Client: The target, an HNH endonuclease, presents a histidine in a loop between two cysteines. How does this nanobody meet it?

Target sequence: MELPVNYNDTPFSERRAVREEYARIQEGKCSHCGAQLDGAPTAEILSKRINTRLFPENFFKWPVHLHHDHDTGMTIGAVHSTCNAVLWQYHGE

Starting nanobody: QVQLQESGGGLVQPGGSLRLSCAASGYSIKFALMNWVRQAPGEGREWVSGIKVVIVKTYYADSVKGRFTIARDNVKNTLYLLMDSLKSDDTAVYYCARSFGGLIGRPKYDYWGQGTQVTVSS

Computed backbone of the complex, before any changes:
Amino acid sequence: MELPVNYNDTPFSERRAVREEYARIQEGKCSHCGAQLDGAPTAEILSKRINTRLFPENFFKWPVHLHHDHDTGMTIGAVHSTCNAVLWQYHGE
Amino acid sequence: QVQLQESGGGLVQPGGSLRLSCAASGYSIKFALMNWVRQAPGEGREWVSGIKVVIVKTYYADSVKGRFTIARDNVKNTLYLLMDSLKSDDTAVYYCARSFGGLIGRPKYDYWGQGTQVTVSS
């Protein structure tokens, strides 16, 4: 599988496979916090306040997200849902 | 086996320029958050610059903005730091480092190079 891909051009049926390939390349670690994707983010990340109007509870329904660049749509990596919110809220990513 | 090898350091006068290189082996930098970190004598390590290589998104510490440029060459699997307008305060050992995690500006690193000395002295 060639990466990165454009998130907005990737069919829903393929997004899981893309996320799983990033997770494999990342050795099972979140590309933002470095903790295992199948576990919790780091304490540093969990200490960050999250604006619940921007990130309602359903945003966190799935624990691992496919992070992508907002300007280009290009995929970046697999991250915890909390890390994705932190990236958006604190870094505009 | 992951290895990072820095080069390009040296002695330079204030206002001078240097280009540091970091050759990576044992993995592709294409998907990494790659960083330059420096340590001045008697000081802790200071994050200098980072790049999300896959999208070429760059980040700089306030102390180096406008003077330093981080870059990469995916074919050579090499990270660069182009340093202009060097000051005595830039004197340090410069390390390249791969990060998995942490906040931008305070990443957590899993692999480091051995460092290259930059000395800015009149």
């Amino acid at each position: 599988m060639e990466l990165p891909v454009n998130y907005n051009d990737t069919p829903f049926s393929e997004r899981r496979a893309v996320r799983e390939e990033y997770a494999r390349i990342q050795e099972g670690k979140c590309s933002h916090c470095g903790a295992q994707l199948d576990g919790a983010p780091t304490a540093e990340i969990l200490s960050k306040r999250i604006n619940t109007r921007l990130f309602p509870e359903n945003f966190f329904k799935w624990p691992v997200h496919l992070h992508h660049d907002h300007d280009t749509g290009m995929t970046i990596g697999a991250v915890h849902s909390t890390c994705n919110a932190v990236l958006w809220q604190y870094h505009g990513e | 086996q992951v290895q990072l090898q820095e080069s390009g350091g040296g002695l330079v006068q204030p206002g001078g320029s240097l280009r540091l290189s970091c050759a990576a082996s044992g993995y592709s930098i294409k998907f990494a958050l790659m960083n330059w970190v420096r340590q001045a004598p008697g000081e802790g390590r200071e994050w200098v610059s980072g790049i999300k290589v896959v999208i070429v998104k760059t980040y700089y510490a306030d102390s180096v903005k406008g003077r330093f440029t981080i870059a990469r060459d995916n074919v050579k699997n090499t990270l660069y730091l182009l340093m202009d307008s060097l000051k005595s305060d830039d004197t340090a050992v410069y390390y390249c480092a791969r990060s998995f995690g942490g906040l931008i500006g305070r990443p957590k690193y899993d692999y480091w190079g051995q460092g290259t000395q930059v000395t800015v002295s009149s």

Consultant: That is target His32, which forms a backbone hydrogen bond with binder Gly102 in CDR3, numbering each chain sequentially. Nearby, binder Phe100 rests on target Lys29. In CDR1, Lys30 hydrogen-bonds to the backbone of target Leu3, and Phe31 covers target Leu3, Tyr22 and Ile25. In CDR2, Lys52 forms a salt bridge with target Glu93, while Val54 and Ile55 meet target Ile76. Nothing here is measured: the structures are predictions, and each outcome is inferred from how a model rates the interface.

Client: What happens with Lys52Glu and Lys57Ile in CDR2, plus Ile104Phe and Pro107Arg in CDR3?

Consultant: Predicted affinity falls relative to the template, meaning the best design so far. The variant has no reliable placement. Glu52 would put a negative charge where lysine pairs with target Glu93, a plausible cause, though four substitutions share the result.

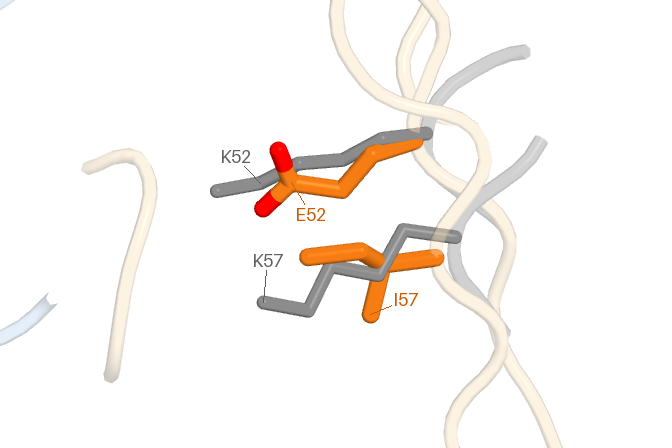
Lys52Glu and Lys57Ile, with the old binder laid onto the new pose, old side chains gray and new ones orange; target residues, otherwise blue, are too distant to draw. These views use one predicted model apiece and draw its polar contacts as dashes; the discussion ignores those that don't recur across predictions.

Client: And Ile55Lys, Lys57Arg, Tyr59Arg and Gly101Val?

Consultant: This set scores below the template, and its position is uncertain. Binder Ile55 lies against target Asp69 and Ile76, and a charged lysine may suit that partly nonpolar spot poorly. The other three positions start with only glancing contacts.

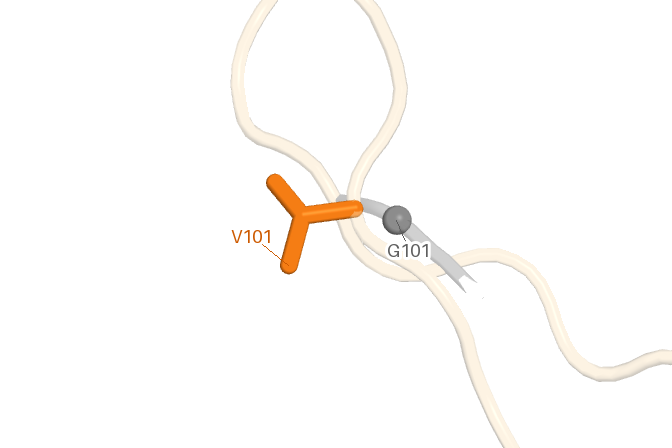
Gly101Val, with the old binder overlaid on the new pose and no target residue in range.

Client: What about Lys57Ser with Leu103Phe?

Consultant: Predicted binding is weaker, with no dependable pose. In the template, Lys57 only grazes target Asp69, and Leu103 brushes target His32, Glu44, Lys48 and His91. Such light contacts don't explain the loss.

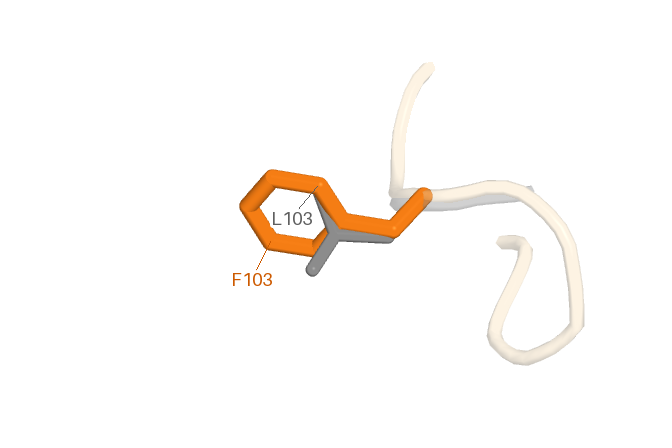
Leu103Phe, with the old binder overlaid on the new pose and no target residue nearby.

Client: Suppose Lys57Asp is paired with Ile104Phe?

Consultant: Predicted affinity falls, so the starting design remains the template. Binder Lys57 and Ile104 skim target Asp69 and Glu93, respectively. An aspartate near that acidic surface might be repelled, but the pose is too uncertain to tell.

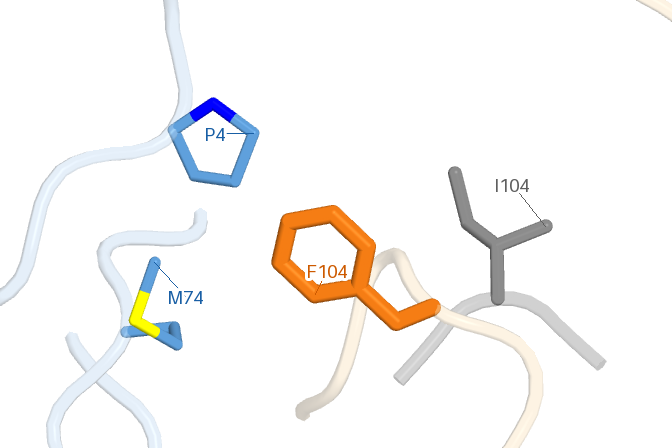
Ile104Phe with target Pro4 and Met74, the old binder overlaid on the new pose.

Client: How do Lys52Arg and Val54Ile fare in CDR2?

Consultant: Predicted affinity rises, and both enter the template. Ile54 keeps valine's contacts with target Pro4 and Ile76 and, being one carbon larger, also reaches Tyr22. Arg52 lies against target Ile76 in this model, in place of lysine's salt bridge. Fuller coverage of the hydrophobic patch may be the reason, though neither substitution is isolated.

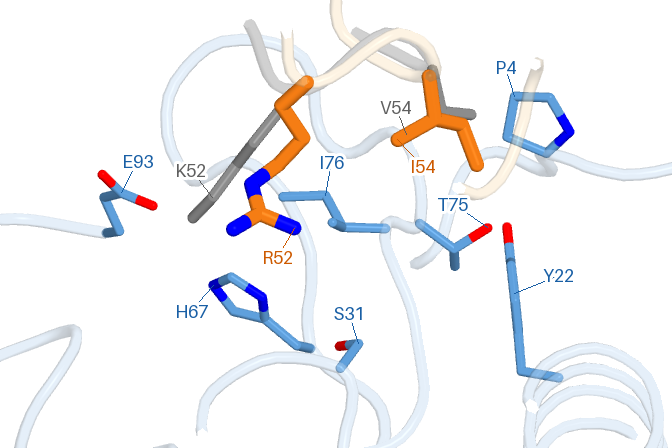
Val54Ile and Lys52Arg among target Pro4, Tyr22, Ile76 and Glu93.

Client: What does Ile54Tyr with Arg98Lys do?

Consultant: It scores far below the new template and has no trustworthy pose. Tyrosine may be too bulky for the space Ile54 fills between target Pro4, Tyr22 and Ile76. Binder Arg98 has no consistent target contact at this stage, but replacing it could still matter.

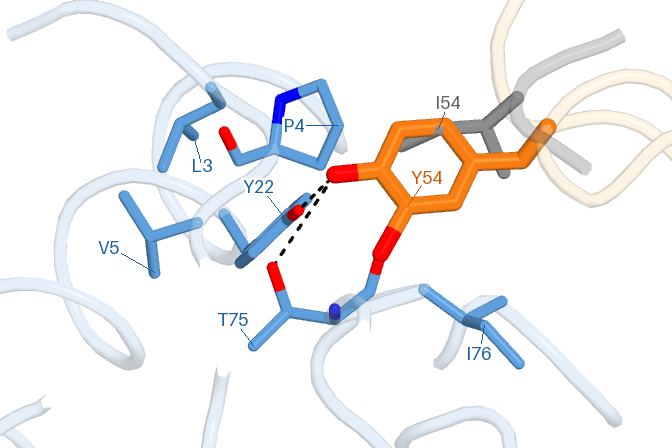
Ile54Tyr beside target Leu3, Pro4, Tyr22 and Ile76.

Client: And Tyr27Trp, Ile55Pro, Phe100Pro and Gly101Tyr, across all three CDRs?

Consultant: Predicted binding is much weaker, and the binder cannot be placed with confidence. In the template, Ile55 sits on target Ile76, Tyr27 grazes target Ile25, and Phe100 and Gly101 skim the histidine loop. Adding two prolines and removing a glycine restricts the backbone, which could distort the binding loops.

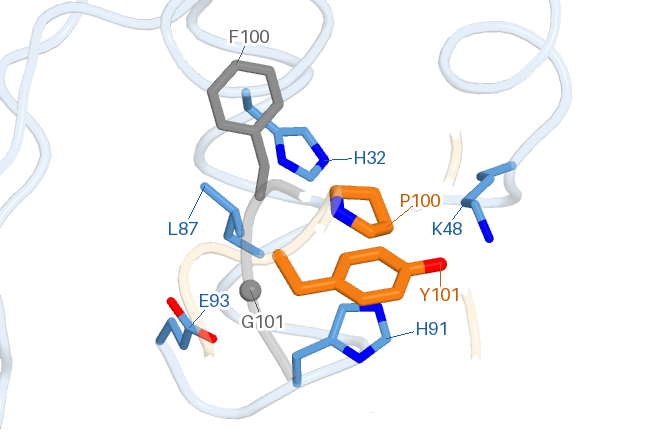
Gly101Tyr and Phe100Pro with target His32, Lys48, Leu87, His91 and Glu93, the old binder overlaid on the new pose.

Client: What comes of Lys30Asn and Phe31Leu in CDR1?

Consultant: Predicted affinity falls sharply, leaving no clear pose. Binder Lys30 bonds to the backbone of target Leu3, and Phe31 presses on target Tyr22 and Ile25. Asparagine has less reach and leucine lacks the broad aromatic face, so either could loosen this edge.

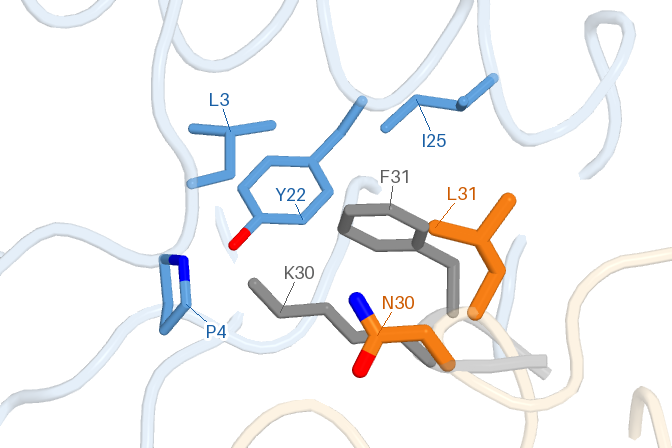
Phe31Leu and Lys30Asn beside target Leu3, Pro4, Tyr22 and Ile25.

Client: And Phe100Tyr alone?

Consultant: It scores about level with the template, which keeps Phe100. Phenylalanine lightly touches target Gln26 and the histidine loop, and tyrosine just as lightly touches target Lys29 and Gly34. The added hydroxyl appears to find no useful partner.

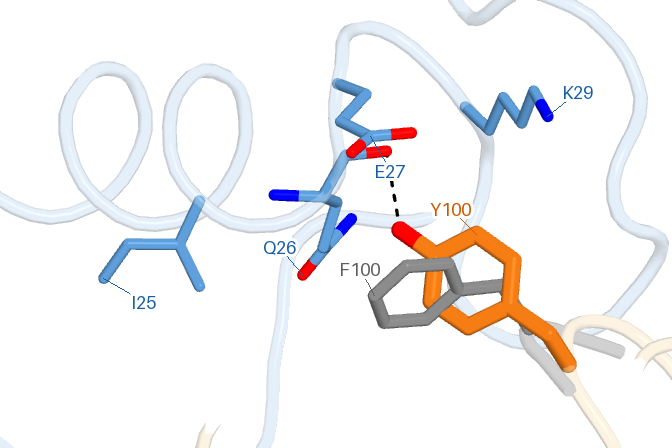
Phe100Tyr near target Ile25, Gln26, Glu27 and Lys29.

Client: What about Ile54Val with Leu103Phe?

Consultant: Predicted binding is essentially unchanged, and neither is kept. Val54 gives up target Tyr22, while Phe103 settles against target Lys48 and His91, where leucine only grazes Glu44. A loss and a gain may cancel, or both may matter little.

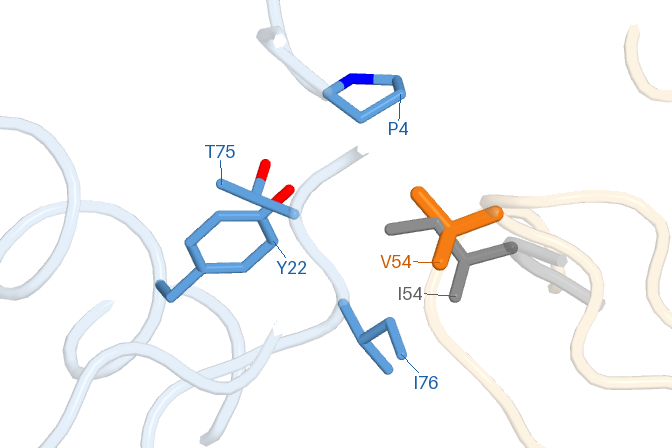
Ile54Val beside target Pro4, Tyr22, Thr75 and Ile76.

Client: How does the round with Ile54Asp, Lys57Gly, Arg98Thr and Gly101Ser go?

Consultant: The variant lands far below the template, without a credible docking position. Aspartate would bring a charge into the hydrophobic patch that binder Ile54 covers, and burying an unpaired charge is costly. That is a likely contributor, since the other three positions have faint or unsteady target contacts.

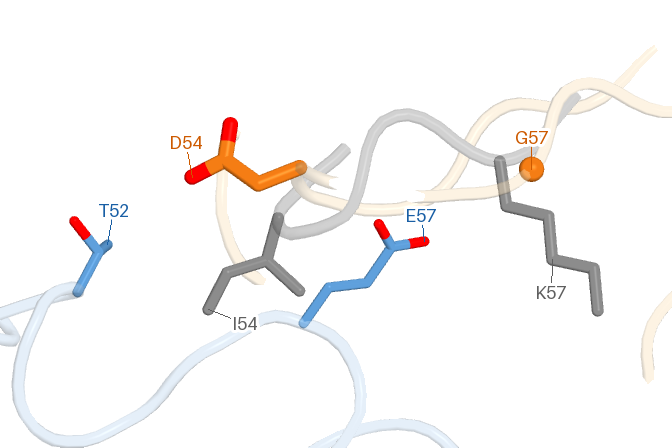
Ile54Asp and Lys57Gly with target Thr52 and Glu57, the old binder overlaid on the new pose.

Client: And Ala32Phe in CDR1, with Phe100Trp, Gly101Leu and Gly102Thr in CDR3?

Consultant: Predicted binding is stronger, and all four join the template. Trp100 lies across target Lys29, Cys30, Ser31 and Gly34, a loop that phenylalanine only skims. Binder Phe32 newly brushes target Ile25 and Gln26, and Ile104 gains target Lys48. Leu101 and Thr102 touch the histidine loop lightly, without Gly102's backbone bond in this model. The larger indole ring is an appealing explanation, but the gain belongs to the set.

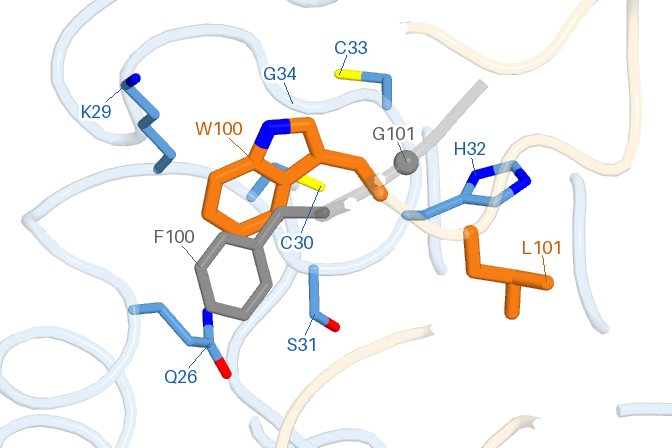
Phe100Trp and Gly101Leu along target Gln26 and Lys29 through Gly34.

Client: What follows from Lys30Met, Trp100Thr, Leu101His and Leu103Thr?

Consultant: Predicted affinity falls. Met30 trades the hydrogen bond to target Leu3 for contact with Pro4. Thr100 loses most of tryptophan's coverage, Thr103 gives up leucine's current contacts with target Leu87 and His91, and Ile104 leaves target Lys48. Binder His101 does settle on target Cys33 and Gly34, and Thr102 bonds to the backbone of target Ser31, but apparently these don't compensate.

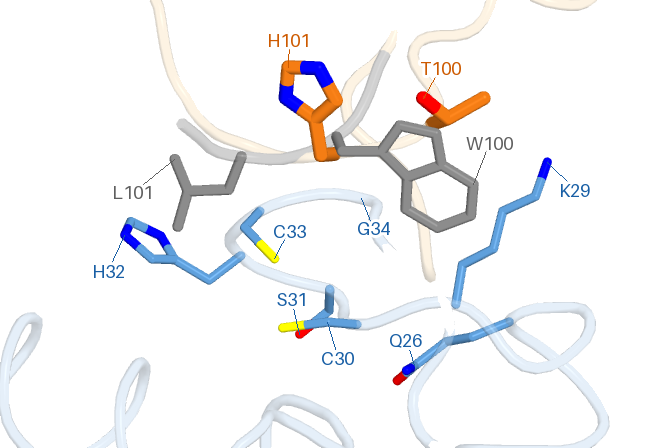
Trp100Thr and Leu101His along target Gln26 and Lys29 through Gly34.

Client: And Leu103Ser by itself?

Consultant: That scores above the template and is carried forward. Serine has no stable target contact, so the packing on target Leu87 and His91 goes, as does binder Ile104's contact with target Lys48. Meanwhile, Trp100 gains target Cys33 and Thr102 closes onto target His32. Perhaps the smaller residue lets CDR3 sit more snugly on the histidine loop.

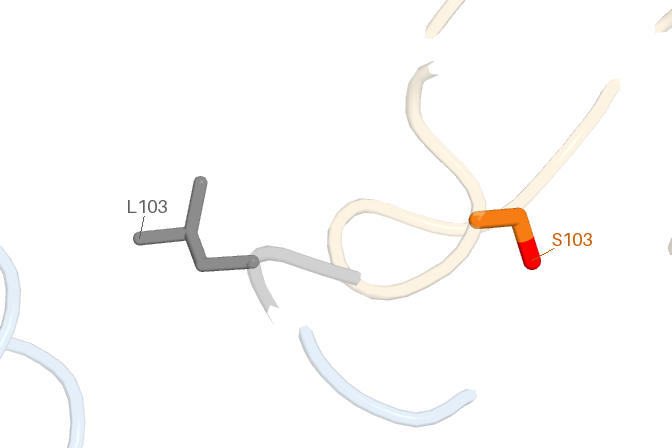
Leu103Ser, with the old binder overlaid on the new pose and no target residue close enough to show.

Client: What about Thr102Glu with Ser103Leu?

Consultant: Predicted affinity rises, and the pair enters the template. Glu102 keeps threonine's backbone-to-backbone bond with target His32 and its packing on His32 and Cys33, though a second bond to His32 goes. Its longer side chain reaches target Ile45 and hydrogen-bonds to Thr42, despite the like charge of target Glu44 nearby. The restored Leu103 only grazes that glutamate. The added reach probably helps, and leucine's effect at 103 may depend on its neighbors.

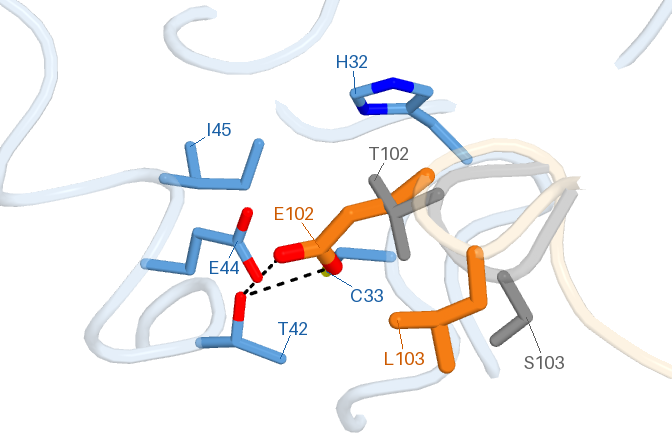
Thr102Glu and Ser103Leu with target His32, Cys33, Thr42, Glu44 and Ile45.

Client: How do Arg52Tyr and Arg98Asn compare?

Consultant: Predicted binding is far weaker, with no settled pose. In this template, Arg52 forms a salt bridge with target Glu93, and Arg98 forms one with target Glu27. Neutral replacements can make neither, which plausibly accounts for the drop.

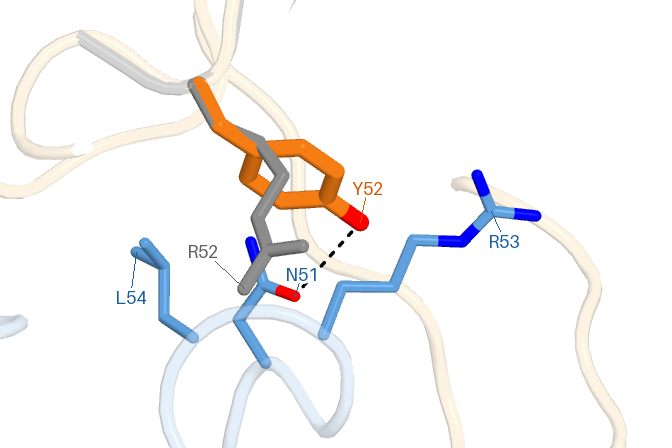
Arg52Tyr with target Asn51, Arg53 and Leu54, the old binder overlaid on the new pose.

Client: And Phe31Tyr, Arg52Tyr, Ile54Leu and Trp100His?

Consultant: Together they score far below the template, and the placement is unreliable. Tyr31 adds a hydroxyl where phenylalanine meets target Leu3, Tyr22 and Ile25. Tyr52 lacks the charge for target Glu93, Leu54 branches differently from isoleucine, and His100 offers the histidine loop a smaller ring. Any of these could contribute.

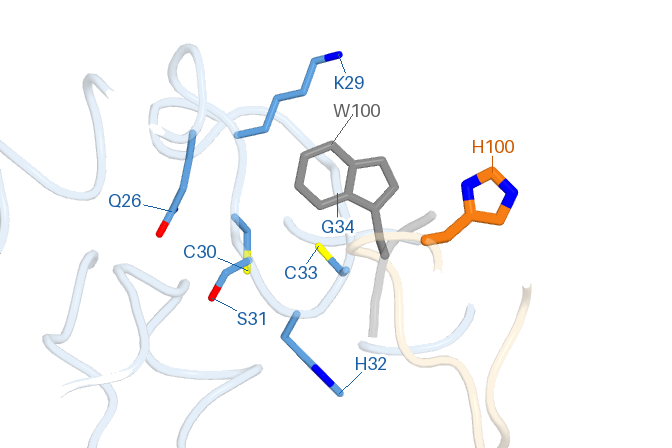
Trp100His beside target Gln26 and Lys29 through Gly34.

Client: What happens with Arg52Ser and Leu101Asn?

Consultant: Predicted affinity falls steeply, so the template stands. Ser52 loses the salt bridge to target Glu93. Asn101 retains the backbone bond that Leu101 now makes with target His32, but not its packing. Contact with target Ile76 also passes from binder Ile55 to Val53, suggesting that CDR2 shifts. Both the lost charge and the lost packing may count.

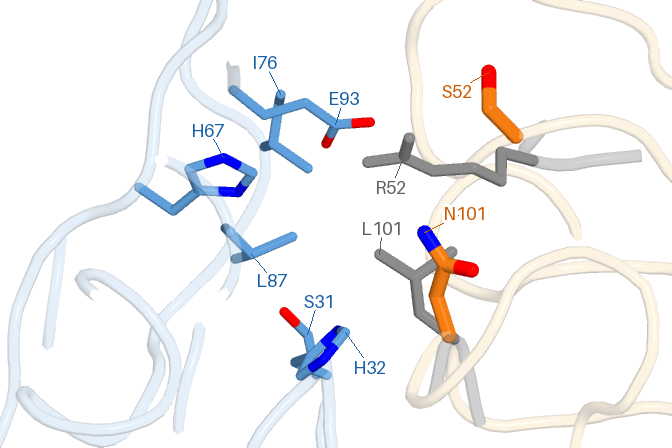
Leu101Asn and Arg52Ser with target Ser31, His32, Ile76 and Glu93.

Client: Which design ranks highest overall?

Consultant: The one carrying Ala32Phe, Lys52Arg, Val54Ile, Phe100Trp, Gly101Leu and Gly102Glu. It scores far above the start, with a confidently modelled interface.

Its sequence: QVQLQESGGGLVQPGGSLRLSCAASGYSIKFFLMNWVRQAPGEGREWVSGIRVIIVKTYYADSVKGRFTIARDNVKNTLYLLMDSLKSDDTAVYYCARSWLELIGRPKYDYWGQGTQVTVSS

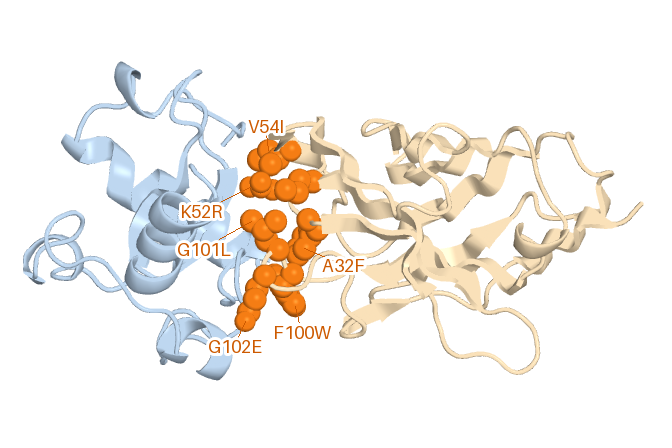
The whole final complex, with the target pale blue, the binder pale orange and side chains that differ from the start as orange spheres.

Client: So what does this target want from a binder?

Consultant: The predictions favor close coverage of the histidine loop. That means a broad aromatic at binder position 100, as with tryptophan, and backbone bonds from 101 and 102 to target His32. Leucine at 101 adds nonpolar packing, and glutamate at 102 extends to target Thr42 and Ile45.

They also favor hydrophobic side chains over target Leu3, Pro4, Tyr22, Ile25 and Ile76: phenylalanines at binder positions 31 and 32, isoleucine or perhaps valine at 54, and isoleucine at 55, with Lys30 bonding to the target backbone alongside. Positive charges complete the interface, as binder Arg52, Arg98 and Arg106 pair with target Glu93, Glu27 and Glu44, respectively.

They disfavor a neutral or acidic residue at binder position 52, a charge or large ring at 54, shorter side chains at 30 and 31, small residues at 100, and prolines at 55 and 100. Those cautions come from combined substitutions, so each one's share is uncertain.